Single edits to a minibinder against a RiboL-PSP-HEPN domain-containing protein

The target is a RiboL-PSP-HEPN domain-containing protein from Morganellaceae, possibly a single domain of it.

Target sequence: MKPVSLSSKKELMLNELIEFMKHYNAKYKKSKCEFEIFENEVSKICMLNFINRGSHLALRTFLYICIDGINKEFKKLAKNTVCPPYIYGGEITEICEHFNIKIGREYTEQIITSDTRINDIITEWKNDFIKICIPFFDKYSSPSELNKEINDINQLKLPPLALSTSNRILKGSLLLKLSSQPKYYVEQTMALYNEISINSKNKKLLDDFNVIKEYVENSINN

Starting binder sequence: SIAERLDLDDDELAEAVEEIVADARADETAIERVLRRELKDEPGNTNVQAMILRLMRAVQRFVDRQ

Here is the predicted structure of the unmutated complex.
Amino acid sequence: MKPVSLSSKKELMLNELIEFMKHYNAKYKKSKCEFEIFENEVSKICMLNFINRGSHLALRTFLYICIDGINKEFKKLAKNTVCPPYIYGGEITEICEHFNIKIGREYTEQIITSDTRINDIITEWKNDFIKICIPFFDKYSSPSELNKEINDINQLKLPPLALSTSNRILKGSLLLKLSSQPKYYVEQTMALYNEISINSKNKKLLDDFNVIKEYVENSINN
Amino acid sequence: SIAERLDLDDDELAEAVEEIVADARADETAIERVLRRELKDEPGNTNVQAMILRLMRAVQRFVDRQ
Repeated sequence: MKPVSLSSKKELMLNELIEFMKHYNAKYKKSKCEFEIFENEVSKICMLNFINRGSHLALRTFLYICIDGINKEFKKLAKNTVCPPYIYGGEITEICEHFNIKIGREYTEQIITSDTRINDIITEWKNDFIKICIPFFDKYSSPSELNKEINDINQLKLPPLALSTSNRILKGSLLLKLSSQPKYYVEQTMALYNEISINSKNKKLLDDFNVIKEYVENSINN
Repeated sequence: SIAERLDLDDDELAEAVEEIVADARADETAIERVLRRELKDEPGNTNVQAMILRLMRAVQRFVDRQ
């Protein structure tokens, strides 16, 4: 029998995962190599990163949340800042650390060689999806739970699963509105984000934050 | 610019690198070293968005250790 090429193993795995993910109403988006489960204005994103290193493929898996309403408002209001559409998430090993979940392997990558039985990798991935990805999506598809992680006024440093300081501040401010936070908490959070924005010396962030701050404050006062 | 020193051909990746550096508020030479290490995978990685996300995380982890 001929050995199956790394490219063929990747294709076999992708085809199996596409079929598996249909049970969760996920759509595969080839251009980004990601699965999307869209439900109640929230996108639950499972991204596959295959890396060809010659002798093997490495697979890294990422989980992200997008909130449709926040991304629409961000696009209208943040004229200067460019960032990914995701508000929260990271690589599967970072998710495991955050949830205190012990996975069956110590390292983040799944390795695919010419000797690899691809069905073993597929089975491992499916188990990771059920044990890790589903609980992550269930918890952080909630704006209230996201607000607790992102807009923690006692957290000066970037929260572990937030993407960047600019992303936290700009989308976190919009999340305050979406999660119906009380006025005093909005004011405290805006004061923190204003201080961070000014001290950043990042003019794009400061300009966009000023626009979003006014928008959010007007929405709450009215 | 760091994107020019890193010899990045992809415009989306180059723009993202400049934004990552601006956001990091850390020593530029140290950030460049972190980015070079992560970019070793760039030739075998056709997913630009995933590469951008890996760069963001690598820089943030470096900044957090400072």

All structures and binding outcomes described here come from computation, not experiment.

Trial 1 makes the edit R61A in helix 4 of the starting binder, the first incumbent, where R61 forms a salt bridge with target E94. The edit is predicted to weaken binding greatly, and the variant cannot be placed reliably on the target. Losing a positive charge beside E94 is the likely cause.

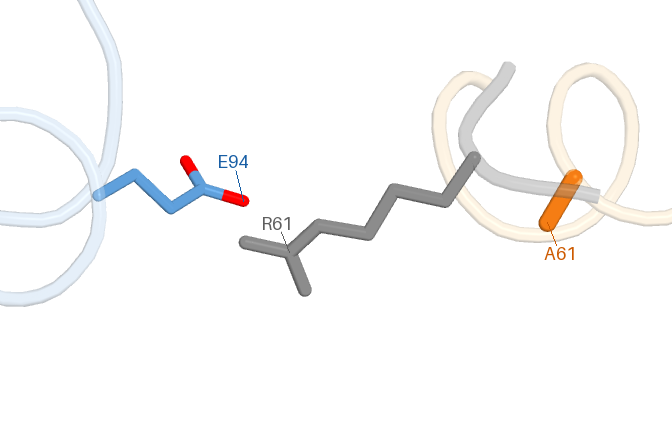
Binder edit R61A with target E94, showing the old side chain in gray, the new one in orange and the target residue in blue. Only one of the repeated predictions is pictured each time, with dashes for its possible hydrogen bonds; some don't hold up in repeat predictions, and the text doesn't count them.

Trial 2 tests R54A, also in helix 4. Binder R54 rests against target R60 and F62, close to the like charge of R60. Binding is predicted to weaken sharply, and no dependable complex emerges. The packing of the long arginine side chain may be worth more than any relief from repulsion.

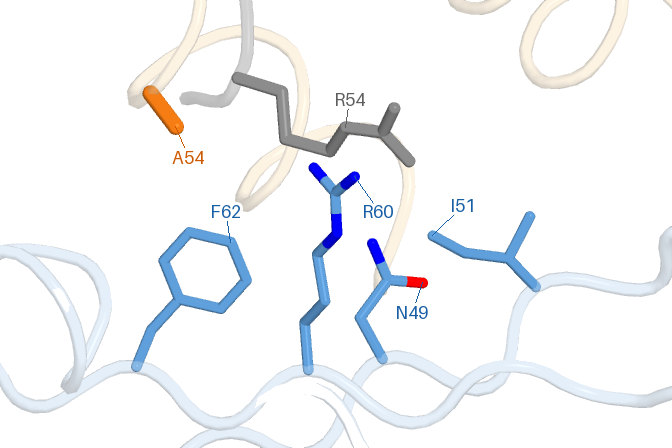
Binder edit R54A with target N49, I51, R60 and F62.

Trial 3 introduces E19Q in helix 2, where binder E19 forms a salt bridge with target K204. This edit is predicted to strengthen binding, and the variant becomes the incumbent. Q19 lies against target V82 and hydrogen-bonds to its backbone. Binder E15 also gains contact with V82, and the backbone of binder A22 bonds to target N202, while binder D41 loses contact with target I51. Unlike a carboxylate, the glutamine amide can donate a hydrogen bond, which may help seat helix 2 well enough to outweigh the lost salt bridge.

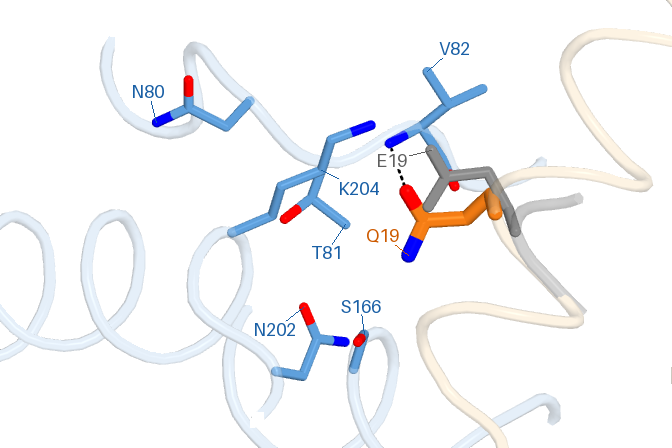
Binder edit E19Q with target V82, S166, N202 and K204.

Trial 4 places G44H in the loop before helix 4, where binder G44 makes a backbone-to-backbone hydrogen bond with target N52. The change is predicted to weaken binding substantially. H44 finds no lasting partner, and binder N45 leaves target I51. The hydrogen bonds from binder Q19 and A22 also disappear, although binder D23 gains one to target S164. Glycine may allow a loop shape that a bulkier residue adopts poorly.

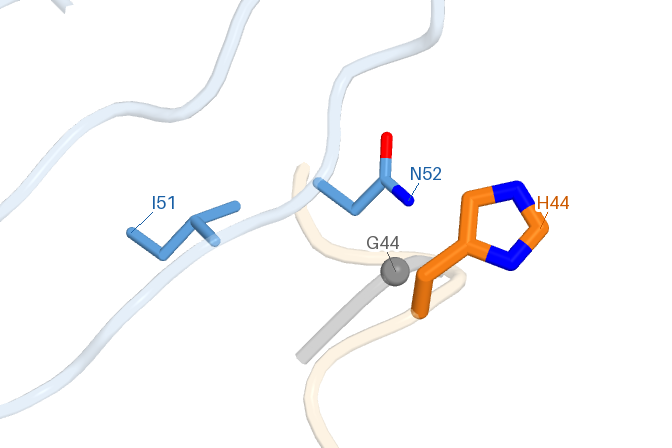
Binder edit G44H with target I51 and N52.

In trial 5, L53H replaces a helix 4 leucine that sits among target M47, Y64, P84 and Y86. The prediction is that binding weakens greatly, with the binder's placement left uncertain. Leucine suits these largely nonpolar neighbors, and in this incumbent the more polar histidine apparently fails to make up for the lost packing.

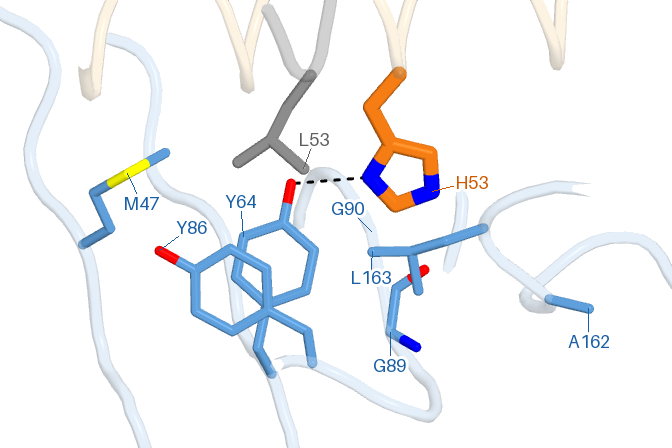
Binder edit L53H with target M47, Y64, Y86 and L163.

Trial 6 applies Q19R to the helix 2 glutamine that touches target V82 and bonds to its backbone. Arginine is predicted to weaken binding markedly. R19 still touches V82 but lacks the hydrogen bond and lies near the positive charge of target K204. Binder E15, A22 and D23 lose their respective contacts with target V82, N202 and the S166 backbone. Repulsion and the missing bond probably combine to unsettle the helix.

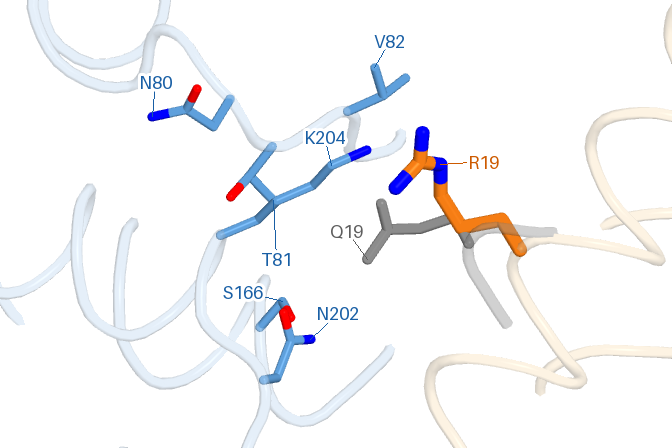
Binder edit Q19R with target V82, S166, N202 and K204.

Trial 7 makes Q49P early in helix 4, where binder Q49 leans on target M47 and Y86. Here binding is predicted to weaken considerably. P49 only grazes target K32, and the hydrogen bonds from binder D23 and G44 to the backbones of target S166 and N52 are lost. Proline lacks the reach of glutamine, and its rigid ring may also disturb the adjoining loop.

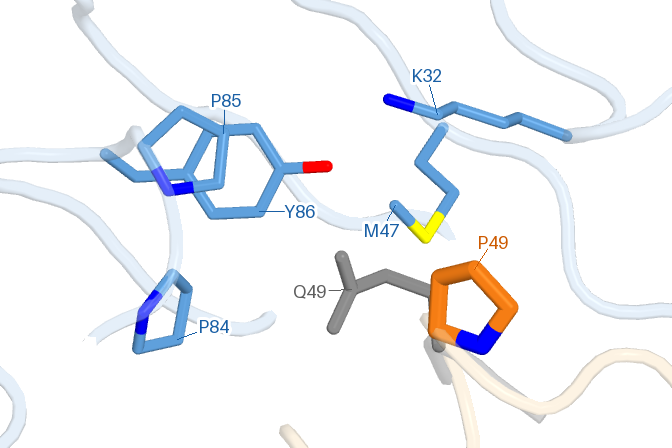
Binder edit Q49P with target K32, M47 and Y86.

Trial 8 examines E42N in helix 3. Binder E42 forms a salt bridge with target R53 while lying near the like charge of target E109. The substitution is predicted to weaken binding greatly and yields no trustworthy bound arrangement. Attraction to the arginine plausibly matters more than repulsion from the glutamate, and a neutral asparagine gives up both.

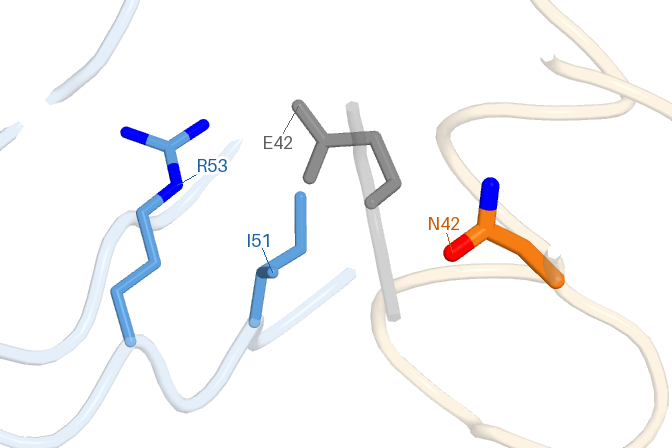
Binder edit E42N with target I51 and R53, with the variant laid onto the earlier design's pose.

Trial 9 tests R57N in helix 4. Binder R57 lies along target E94, forms a salt bridge with it and hydrogen-bonds to the backbone of target P160. Binding is predicted to weaken sharply, and the modelled complex is too uncertain to interpret. Asparagine is uncharged and probably too short to serve these partners.

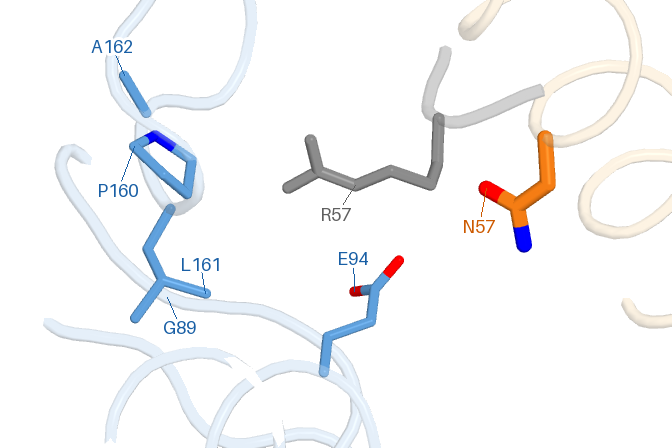
Binder edit R57N with target G89, E94, P160 and A162, with the variant laid onto the earlier design's pose.

Trial 10 introduces A50P at a helix 4 alanine that rests on target N49. The edit is predicted to weaken binding by a wide margin, leaving no well-defined binding geometry. Proline has no backbone amide hydrogen, so it may distort a helix that carries much of the interface.

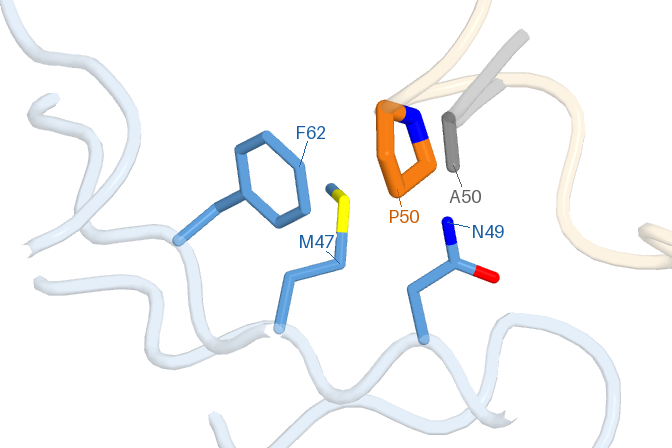
Binder edit A50P with target M47, N49 and F62.

In trial 11, N45Y changes a binder loop residue that hydrogen-bonds to target N49 and touches target I51. Tyrosine is predicted to weaken binding substantially, and the binder takes up no reliable position. The large ring probably cannot reproduce the close polar fit of a small amide.

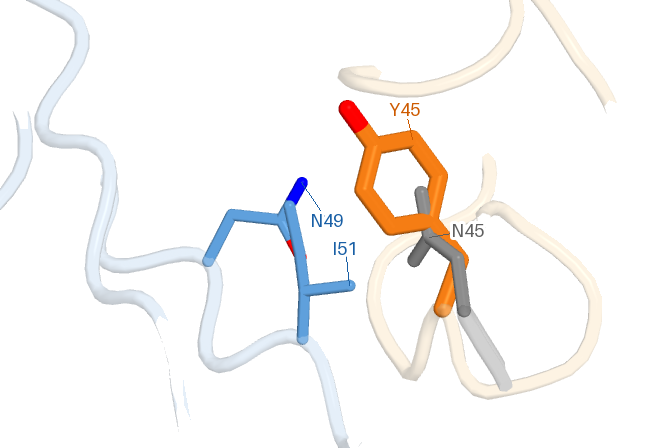
Binder edit N45Y with target N49 and I51.

Trial 12 makes R25V in the loop after helix 2, where binder R25 contacts target S200. Predicted binding is essentially unchanged, so the incumbent stays. V25 retains the contact with S200, and binder Q49 gains a hydrogen bond to target Y86. This suggests that packing at position 25 can suffice without a positive charge.

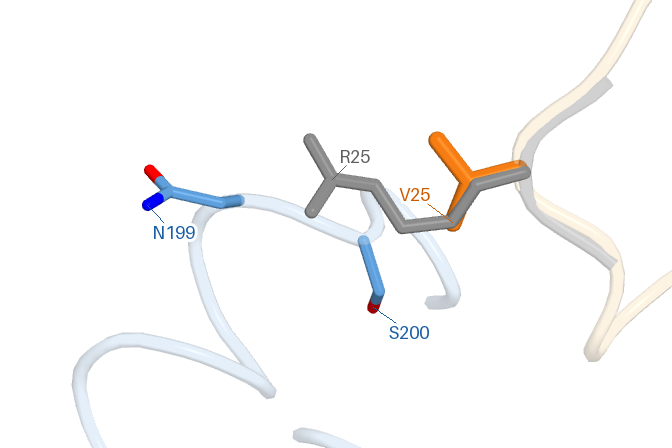
Binder edit R25V with target N199 and S200.

Trial 13 applies R54D to the helix 4 arginine that lies against target F62 and the positively charged target R60. The charge reversal is predicted to weaken binding greatly, and no credible placement results. Aspartate could in principle attract R60, but it is short and less suited to a helix. Together with R54A, the result suggests that reach and packing matter more here than the neighboring like charge.

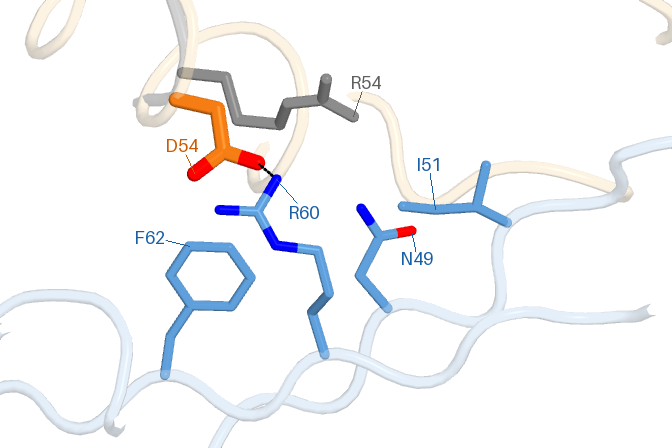
Binder edit R54D with target N49, I51, R60 and F62.

Trial 14 tests P43R in the loop after helix 3, where binder P43 has no persistent contact with the target. The edit is predicted to strengthen binding and joins E19Q in the new incumbent. R43 only brushes target I51, N52 and R53. However, the backbone of binder D41 now hydrogen-bonds to target R53 and R60, and binder D23 bonds to target N202. The benefit may therefore be indirect, with the removal of proline letting the nearby backbone settle against the target.

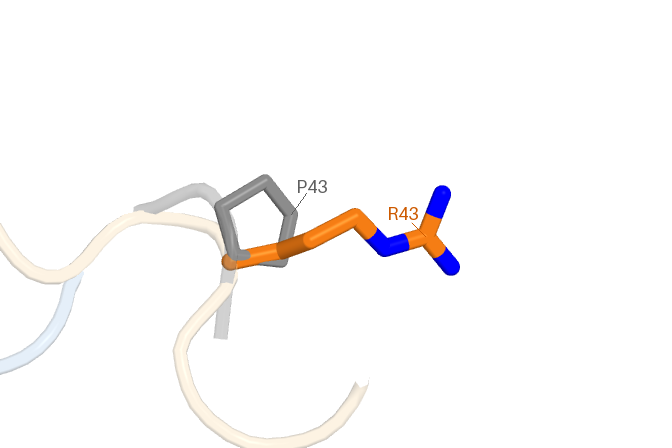
Binder edit P43R, with no target residue close enough to be drawn.

Trial 15 repeats L53H in helix 4 of the new incumbent, whose leucine still sits among target M47, Y64, P84 and Y86. Binding is predicted to stay about level, and the edit is not kept. H53 contacts target F62, Y64 and G90 and hydrogen-bonds to target Y64 and E94. Binder Q19 gains a bond to target S166, while binder D23, D41 and Q49 lose their respective contacts with the target's S166 backbone, R60 and Y86. The new polar contacts appear to offset the losses. Only P43R separates this variant from that of trial 5, but the contacts do not explain how it makes histidine tolerable.

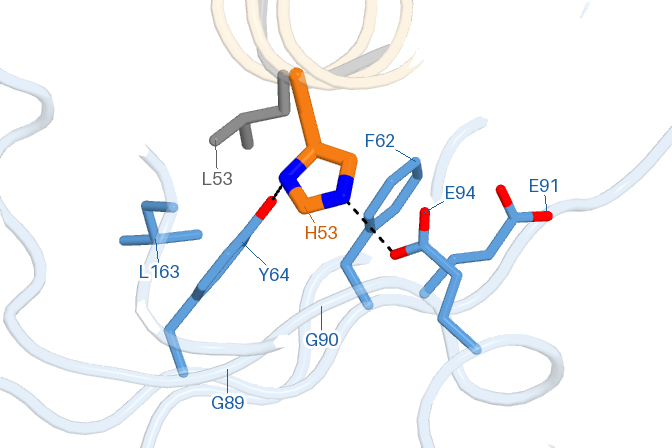
Binder edit L53H with target F62, Y64, G90 and E94.

Trial 16 places Q19I in helix 2, replacing the glutamine that rests on target V82 and bonds to its backbone. Isoleucine is predicted to weaken binding. I19 makes only marginal contact with V82, binder E15 leaves that residue, and binder D23 loses its bond to the backbone of target S166. A nonpolar side chain might seem a good match for valine, but the backbone hydrogen bond appears to matter more.

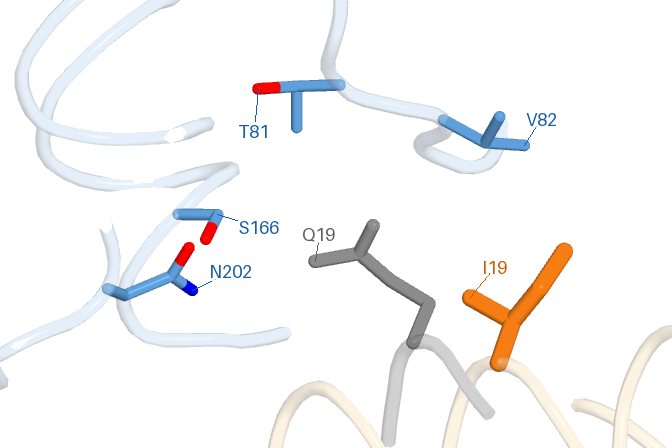
Binder edit Q19I with target T81, V82, S166 and N202.

Trial 17 tries Q19L at the same binder glutamine beside target V82. Binding is again predicted to weaken. L19 scarcely reaches V82, the same losses at binder E15 and D23 recur, and binder Q49 leaves target Y86. Because leucine favors helices, the shared result points to the missing amide more than to the branched shape of isoleucine.

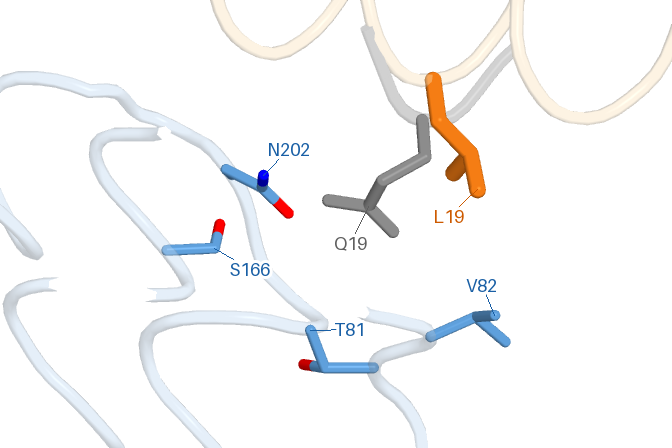
Binder edit Q19L with target T81, V82, S166 and N202.

Trial 18 makes R25G in the loop after helix 2. In this incumbent, binder R25 touches target N199 and S200 and hydrogen-bonds to the N199 backbone. The edit is predicted to weaken binding greatly. G25 holds no stable contact, and the binder shifts, with its E15 and Q19 leaving target V82. The backbone of binder L6 now bonds to target R60, and binder D7 forms a salt bridge with target R53 near the like charge of target E109. Since valine is tolerated in trial 12, the likely cause is lost packing or added flexibility rather than lost charge.

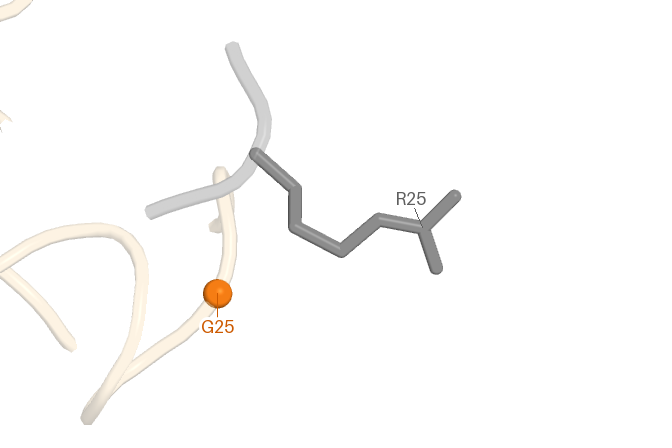
Binder edit R25G, with the old binder laid onto the new pose and no target residue close enough to be drawn.

The best design overall is the incumbent from trial 14. It carries E19Q and P43R, which together are predicted to strengthen binding greatly over the start.

Final binder sequence: SIAERLDLDDDELAEAVEQIVADARADETAIERVLRRELKDERGNTNVQAMILRLMRAVQRFVDRQ

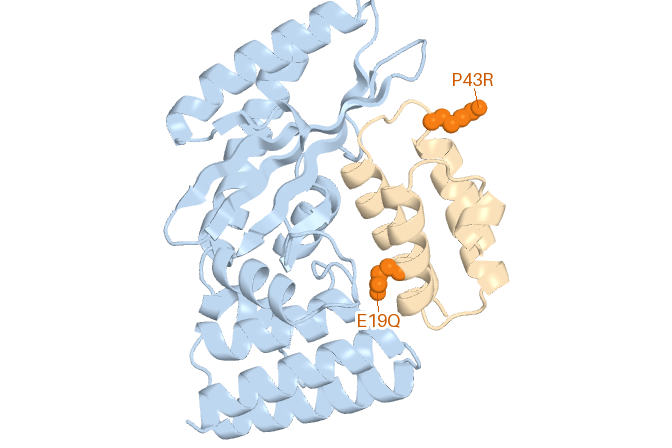
The final complex, with the target in pale blue, the binder in pale orange and the side chains changed by E19Q and P43R as orange spheres.

Against this target, the predictions favor an interface centered on binder helix 4, with long, positive side chains at positions 54, 57 and 61. Binder R57 and R61 pair with target E94, while binder R54 lies against target R60 and F62 and, in the final model, forms a salt bridge with target E91. Binder Q49 and A50 supply close packing. Leucine is the safer choice at binder position 53, among target M47, Y64, P84 and Y86, since histidine matches it only in the design carrying P43R.

Outside that helix, the predictions favor a neutral amide at binder position 19 for the backbone of target V82, and a side chain at 25 that can rest on target S200. They also favor an acid at binder position 42 near target R53 and R60, arginine over proline at 43, glycine at 44 and a small amide at 45 for target N49. The binder changes to avoid are shortening the helix 4 arginines, proline at 49 or 50, bulky rings at 44 or 45, loss of the acid at 42, glycine at 25, and charged or purely nonpolar side chains at 19.